# Minibinder variants on a helical face of a phosphoribosyltransferase domain

The binder covered a mostly helical surface of a phosphoribosyltransferase domain-containing protein from Flavobacteriales, where a hydrophobic patch lay between basic and acidic side chains.

Target sequence: MILDNNKILRICNRLSCQIIEESDQLNHIILVGIKEKGFEIAEIIKKQITLFSKKDIKLYPIKIQKDLDDKKILFDYKIPKNCTVFIIDDVLNTGKTLFKSVNYFFNIGCENIKTIVLIDRDHKKYPVNVDIKGFSLSTNFEDTVKVISKDKKLKAVLV

Starting minibinder, 78 residues: MEEIKSVDPKKMRIMGMVKLKMFQDGKEKNIYYFVAYLTDGTYYLKDFDSKRQYRLTEDEIKAALKKNGYDLEEYVNR

Predicted starting complex, target first:
């Protein structure tokens, strides 16, 4: 086991702090969690932020379908064109999902896009920056890092 | 515990956030702090509401955290 629930919550506490600091000059905080586990991480982060900040905060899910060709992005919400969006995912593997999410918000006119991942595996195949990372992990190429949720607790495992 | 005017953001490593029960203006109340480690080996607290900033030694931050149910080790290398 790489991370137990307590470690994940403490890392999310730090990520939340970093988001608050990056949001000091913003009128509100917009979080976008990549379904499924990235959204669960984003929910924890939102809860942490609301404990420590009175700033208005919105959380939206985004889903990228991993079908054969041109993966469909599902996002049915309006956001201001000149805004900052914090995109949150659980594990950065190739960076494809994160890259597509960044591209989506770029195309709808977001002024500033920040990327957050809980675990960065350093195996990127796509040119996407990670602005805030929780935990950096060097693993064998064949290994898989997975965030699993059971009984309202999270853990990160190597499979 | 020393109140300070500013810290260069490049000289800090963000650790997280804590809620500490402290006396302020003769009242005991919960104060929410930004927590960071400084390159000089000391610790930084910033009150999210008042924006007042403090430098603490390792012993001081450990005591404050322990008194409020936190453990410094939980915020470093966890």
């Amino acid at each position: 086991m790489i991370l137990d629930n307590n470690k994940i919550l403490r890392i999310c506490n730090r990520l939340s702090c970093q988001i608050i600091e990056e949001s000091d000059q913003l009128n509100h905080i917009i979080l976008v969690g990549i379904k499924e586990k990235g959204f669960e991480i984003a929910e924890i982060i939102k809860k942490q932020i609301t404990l420590f900040s009175k700033k208005d905060i919105k959380l939206y899910p985004i889903k990228i379908q991993k079908d054969l060709d041109d993966k469909k992005i599902l996002f049915d919400y309006k956001i201001p064109k000149n805004c900052t969006v914090f995109i949150i995912d659980d594990v950065l593997n190739t960076g494809k999902t994160l890259f597509k999410s960044v591209n989506y918000f770029f195309n709808i006119g977001c002024e500033n896009i920040k990327t957050i991942v809980l675990i960065d595996r350093d195996h990127k195949k796509y040119p996407v920056n990670v602005d805030i990372k929780g935990f950096s992990l060097s693993t064998n190429f064949e290994d898989t890092v997975k965030v699993i949720s059971k009984d309202k607790k999270l853990k990160a495992v190597l499979v | 515990m020393e109140e300070i005017k500013s810290v260069d953001p490049k000289k800090m490593r963000i650790m997280g956030m804590v809620k500490l029960k402290m006396f302020q203006d003769g009242k005991e109340k919960n104060i929410y702090y930004f927590v960071a480690y400084l390159t000089d080996g000391t610790y930084y607290l910033k009150d999210f509401d008042s924006k007042r900033q403090y430098r603490l030694t390792e012993d001081e931050i450990k005591a404050a955290l322990k008194k409020n149910g936190y453990d410094l080790e939980e915020y470093v290398n966890r």

At the start, binder residues Ile14, Met17, Tyr32, Phe34 and Phe48 covered the patch around target Cys17, Ile20 and Phe52. On its flanks, binder Lys46 paired with target Glu21, and binder Glu74 with target Arg10. All structures and effects on binding were computational predictions, not measurements.

## The strand 4 edge and the C-terminus

The first mutant had histidine in place of Lys51, on binder strand 4, and the predicted effect on affinity was detrimental. The lysine had made no lasting target contact, and the mutant could not be placed reliably, so contacts did not explain the loss.

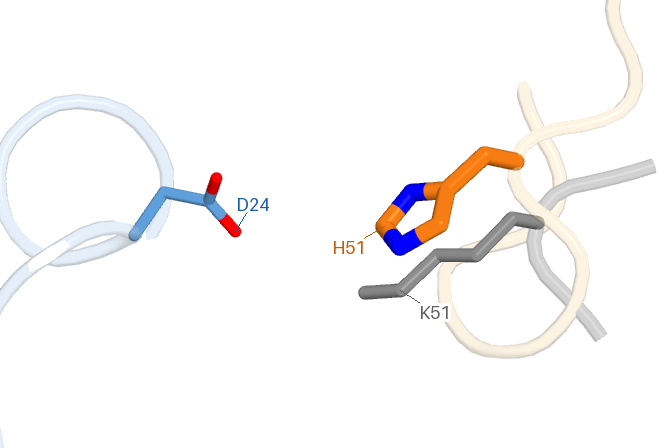
Histidine in place of binder Lys51, shown with target Asp24, with the old side chain gray, the new one orange and target residues blue. Throughout, dashed lines are the polar contacts of just the one model drawn; only those that persist from model to model count as bonds in the text.

With alanine in place of Arg78, the binder's last residue, predicted engagement intensified greatly. The arginine had found no steady partner, whereas Ala78 lay against target Arg10 and Ile11 and hydrogen-bonded through its backbone to target Arg14. The backbone of binder Asn77 also bonded to target Lys7. Removing a long, positive side chain probably let the tail settle on this basic surface. This mutant became the current lead.

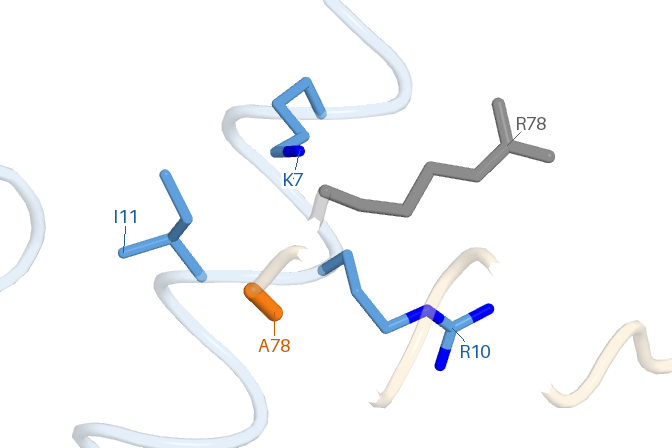
Alanine in place of binder Arg78, with target Lys7, Arg10 and Ile11.

## The sheet face and helix 2

A mutant combining valine in place of Phe34, tyrosine in place of Phe48 and aspartate in place of Glu74 was indistinguishable from the current lead in modelled binding. On strand 2, Val34 kept target Cys17 but lost Glu21. In its loop, Tyr48 added target Ile20 and a hydrogen bond to Ser53, while Asp74 on helix 2 gave up the salt bridge to target Arg10. Binder Lys51 gained one with target Asp24. Gains and losses may have cancelled, and the substitutions were dropped.

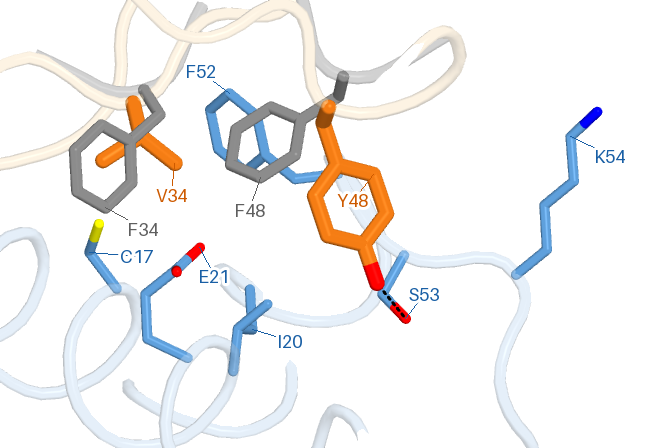
Tyrosine and valine in place of binder Phe48 and Phe34, with target Cys17, Ile20, Glu21, Phe52, Ser53 and Lys54.

When leucine was introduced in place of Ile14, on strand 1, the predicted complex was much weaker. Isoleucine had touched target Cys17, Gln18 and Glu21, but leucine reached only Cys17. New contacts from binder Phe34 and Phe48 to target Ile20 evidently did not compensate.

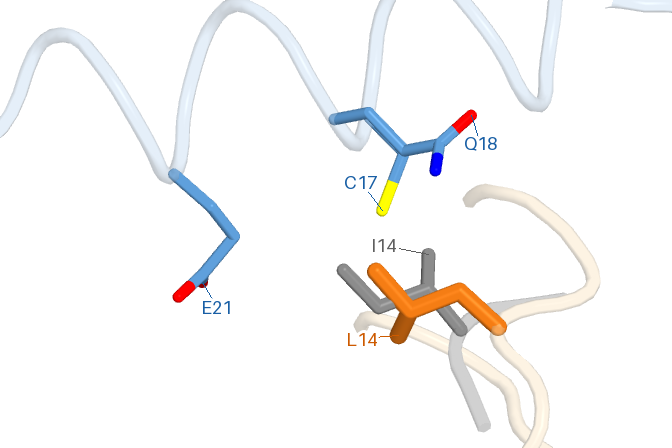
Leucine in place of binder Ile14, with target Cys17, Gln18 and Glu21.

No effect on affinity was expected from leucine in place of Tyr75, on helix 2. The tyrosine's packing and hydrogen bond with target Arg10 both disappeared, suggesting that they contributed little. The current lead kept its tyrosine.

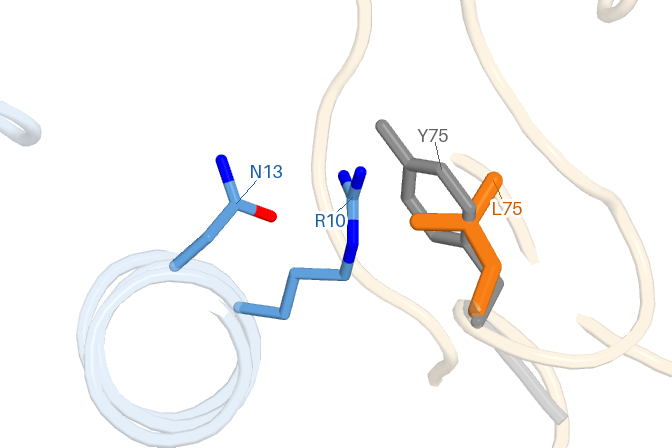
Leucine in place of binder Tyr75, with target Arg10 and Asn13.

Alanine in place of Phe34 sharply increased predicted engagement. The ring had rested on target Cys17 and Glu21, which alanine only grazed, but binder Phe48 now reached target Ile20 and binder Lys51 formed a salt bridge with target Asp24. Less bulk may have let neighbouring residues seat better. This mutant, also carrying Ala78, became the current lead.

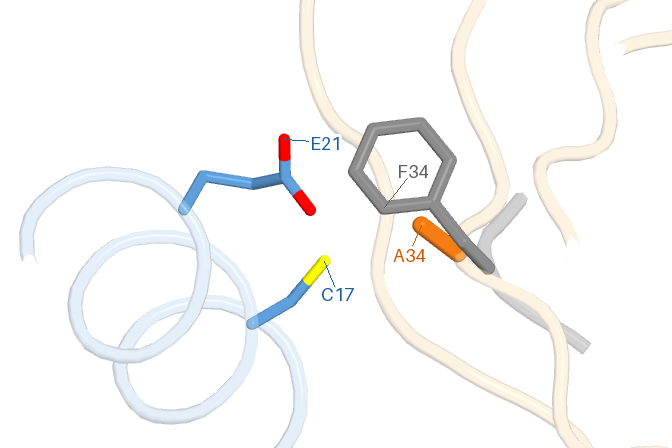
Alanine in place of binder Phe34, with target Cys17 and Glu21.

Leucine in place of Ile14 was then set against this new lead, and its computed binding was far inferior. Here both isomers touched target Cys17, Gln18 and Glu21, so the contacts gave no explanation. Isoleucine's β-branched shape may have suited the strand better in both backgrounds.

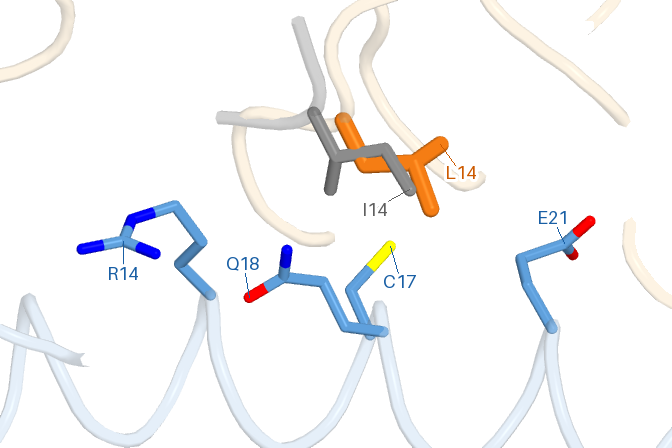
Leucine in place of binder Ile14, with target Arg14, Cys17, Gln18 and Glu21.

With glutamate in place of Tyr32, isoleucine in place of Ala34 and tyrosine in place of Glu74, the modelled complex was much weaker. Glu32 on strand 2 still met target Phe52, and Ile34 restored packing on target Cys17 and Glu21. Tyr74 lay against target Arg10 without a charge pair and bonded to the backbone of target Asn6. The salt bridges from binder Lys46 and Lys51 also vanished. No single substitution could be blamed.

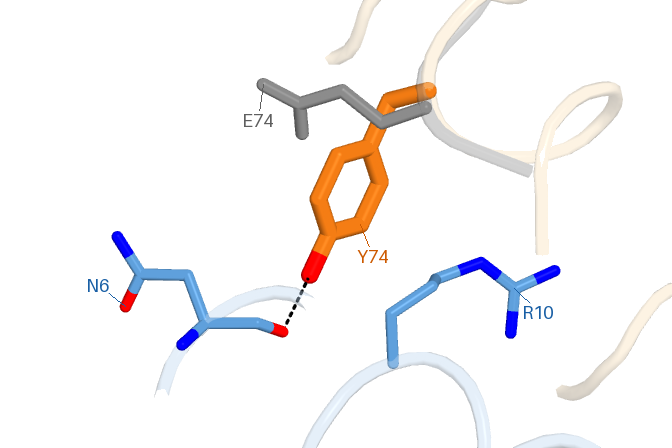
Tyrosine in place of binder Glu74, with target Asn6 and Arg10.

## Strand 1 and the surroundings of target Arg10

The predicted effect of tyrosine in place of Met17 was severely detrimental. Methionine had nestled among target Ser16, Cys17, Ile20, Gln48 and Phe52, with its backbone bonded to target Asn13. The mutant had no dependable binding position, perhaps because a rigid ring could not fit that hollow.

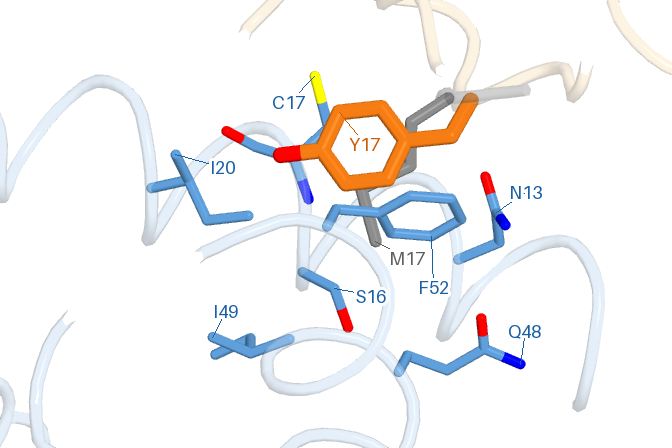
Tyrosine in place of binder Met17, with target Asn13, Ser16, Cys17, Ile20, Gln48, Ile49 and Phe52.

With tryptophan in place of Val18, tyrosine in place of Lys19 and tryptophan in place of Glu74, predicted engagement faded sharply. Both strand 1 positions only brushed target Phe52, as before. Trp74 exchanged polar bonds to target Arg10 for packing on it and on target Lys7. Binder Tyr75, Asn77 and Ala78 all lost contacts, suggesting a displaced tail.

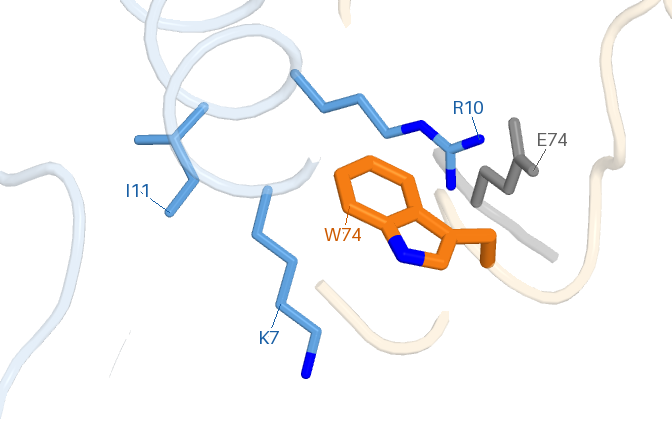
Tryptophan in place of binder Glu74, with target Lys7, Arg10 and Ile11.

On its own, tryptophan in place of Glu74 gave computed binding inferior to the current lead's. It kept the backbone hydrogen bond to target Arg10 and leaned on that residue and target Asn13, but lost the salt bridge. The milder decline implied that the strand 1 substitutions had added to the previous mutant's loss.

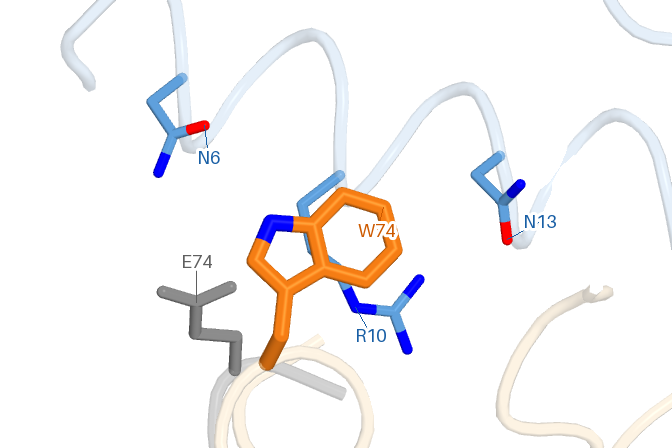
Tryptophan in place of binder Glu74, with target Asn6, Arg10 and Asn13.

When leucine stood in place of Met15, on strand 1, the predicted complex was weaker. Either side chain only skimmed target Arg14, so the effect was probably indirect. Binder Asn77 lost its bond to target Lys7, although binder Phe48 and Tyr70 gained contacts with target Cys17 and Arg10, respectively.

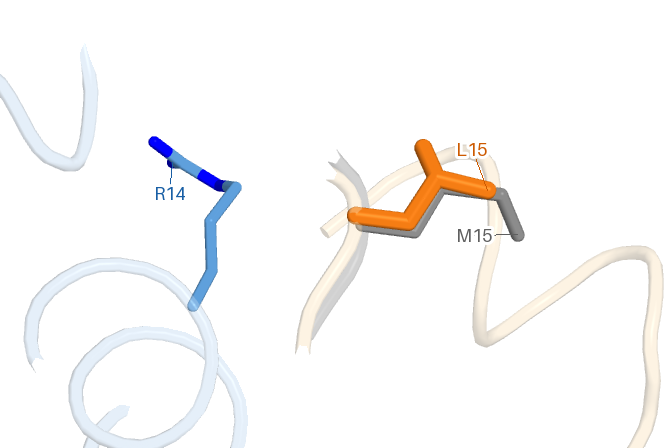
Leucine in place of binder Met15, with target Arg14.

Leucine in place of Met17 was strongly detrimental to predicted affinity. It preserved most of methionine's contacts but fell short of target Gln48. Binder Ala78 lost its bond to target Arg14, while binder Tyr75 gained a backbone bond to target Arg10. Taken with the tyrosine result, this suggested that the hollow needed both reach and flexibility.

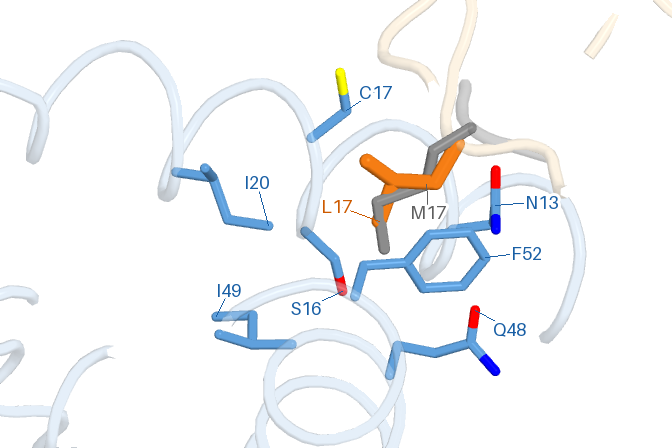
Leucine in place of binder Met17, with target Asn13, Ser16, Cys17, Ile20, Gln48, Ile49 and Phe52.

## The charged rim

Engagement was expected to fade with alanine in place of Lys19, leucine in place of Lys46 and phenylalanine in place of Tyr75. Ala19 stayed at the fringe of target Phe52, and Phe75 still rested on target Arg10. Leu46, on strand 3, lost the salt bridge to target Glu21, a plausible cause that was not tested alone.

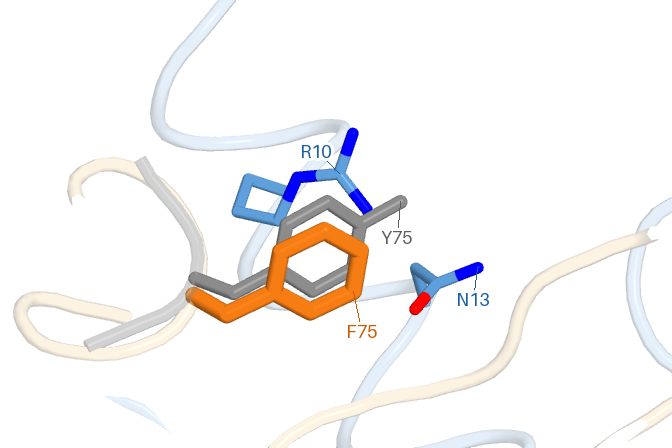
Phenylalanine in place of binder Tyr75, with target Arg10 and Asn13.

Glutamine in place of Glu74 roughly matched the current lead in modelled binding and was not retained. It hydrogen-bonded to target Arg10 and lay against it, suggesting that the charge was dispensable. Binder Met17 traded packing on target Ile20 for Asn13, and binder Tyr75 slipped off target Arg10.

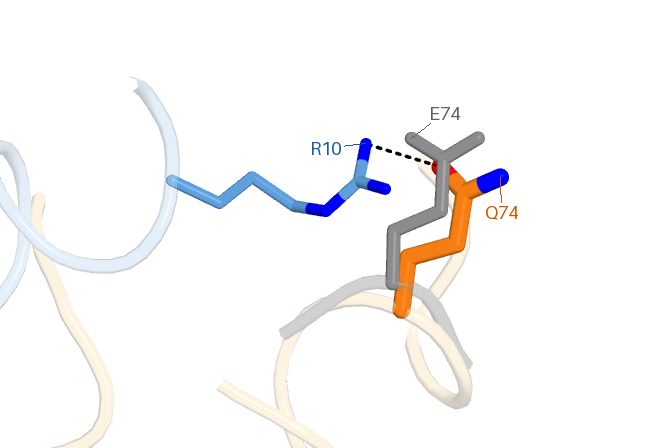
Glutamine in place of binder Glu74, with target Arg10.

With proline in place of Tyr32, glutamate in place of Asp49 and aspartate in place of Glu74, the predicted complex was tighter. Pro32 still met target Phe52, Glu49 in its loop remained marginal to target Lys54, and Asp74 scarcely reached target Arg10. The gains lay elsewhere: binder Lys19 bonded to the backbone of target Leu51 and settled on Phe52, while binder Lys46 added packing against target Glu21. The sheet may have shifted, though no substitution could be credited alone. All three were kept.

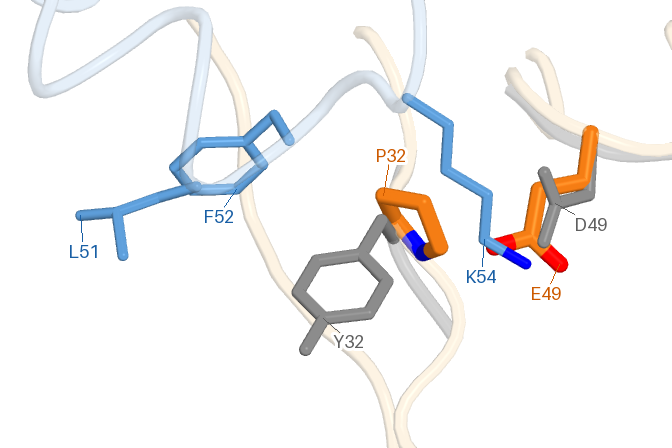
Proline and glutamate in place of binder Tyr32 and Asp49, with target Leu51, Phe52 and Lys54.

## The whole interface

That last mutant was the best overall. It carried Pro32, Ala34, Glu49, Asp74 and Ala78, and was predicted to bind far better than the starting design.

Final sequence: MEEIKSVDPKKMRIMGMVKLKMFQDGKEKNIPYAVAYLTDGTYYLKDFESKRQYRLTEDEIKAALKKNGYDLEDYVNA

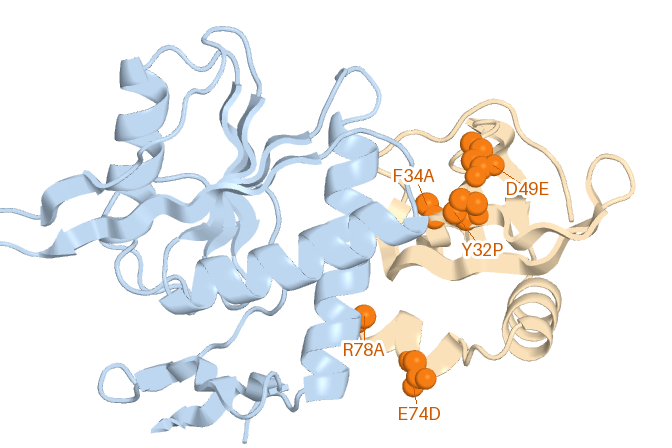
The final complex, with the target pale blue, the binder pale orange and side chains that differ from the start as orange spheres.

At the centre, the predictions favored a β-branched isoleucine at binder position 14, against target Cys17 and Gln18, and a long, flexible methionine at 17, reaching target Ile20, Gln48 and Phe52. Binder Phe48, Pro32 and Lys19 completed the cover over target Phe52, and position 34 did best as a small alanine.

At the rim, the favored design had lysines at 46 and 51 facing target Glu21 and Asp24, and a small, uncharged side chain at 78, with the tail's backbone bonded to target Lys7 and Arg14. Position 74 accepted modest acidic or polar side chains, and 75 tolerated leucine.

The predictions disfavored leucine at binder positions 14, 15 and 17, aromatic rings at 17, 34 and 74, histidine at 51, and arginine at the C-terminus.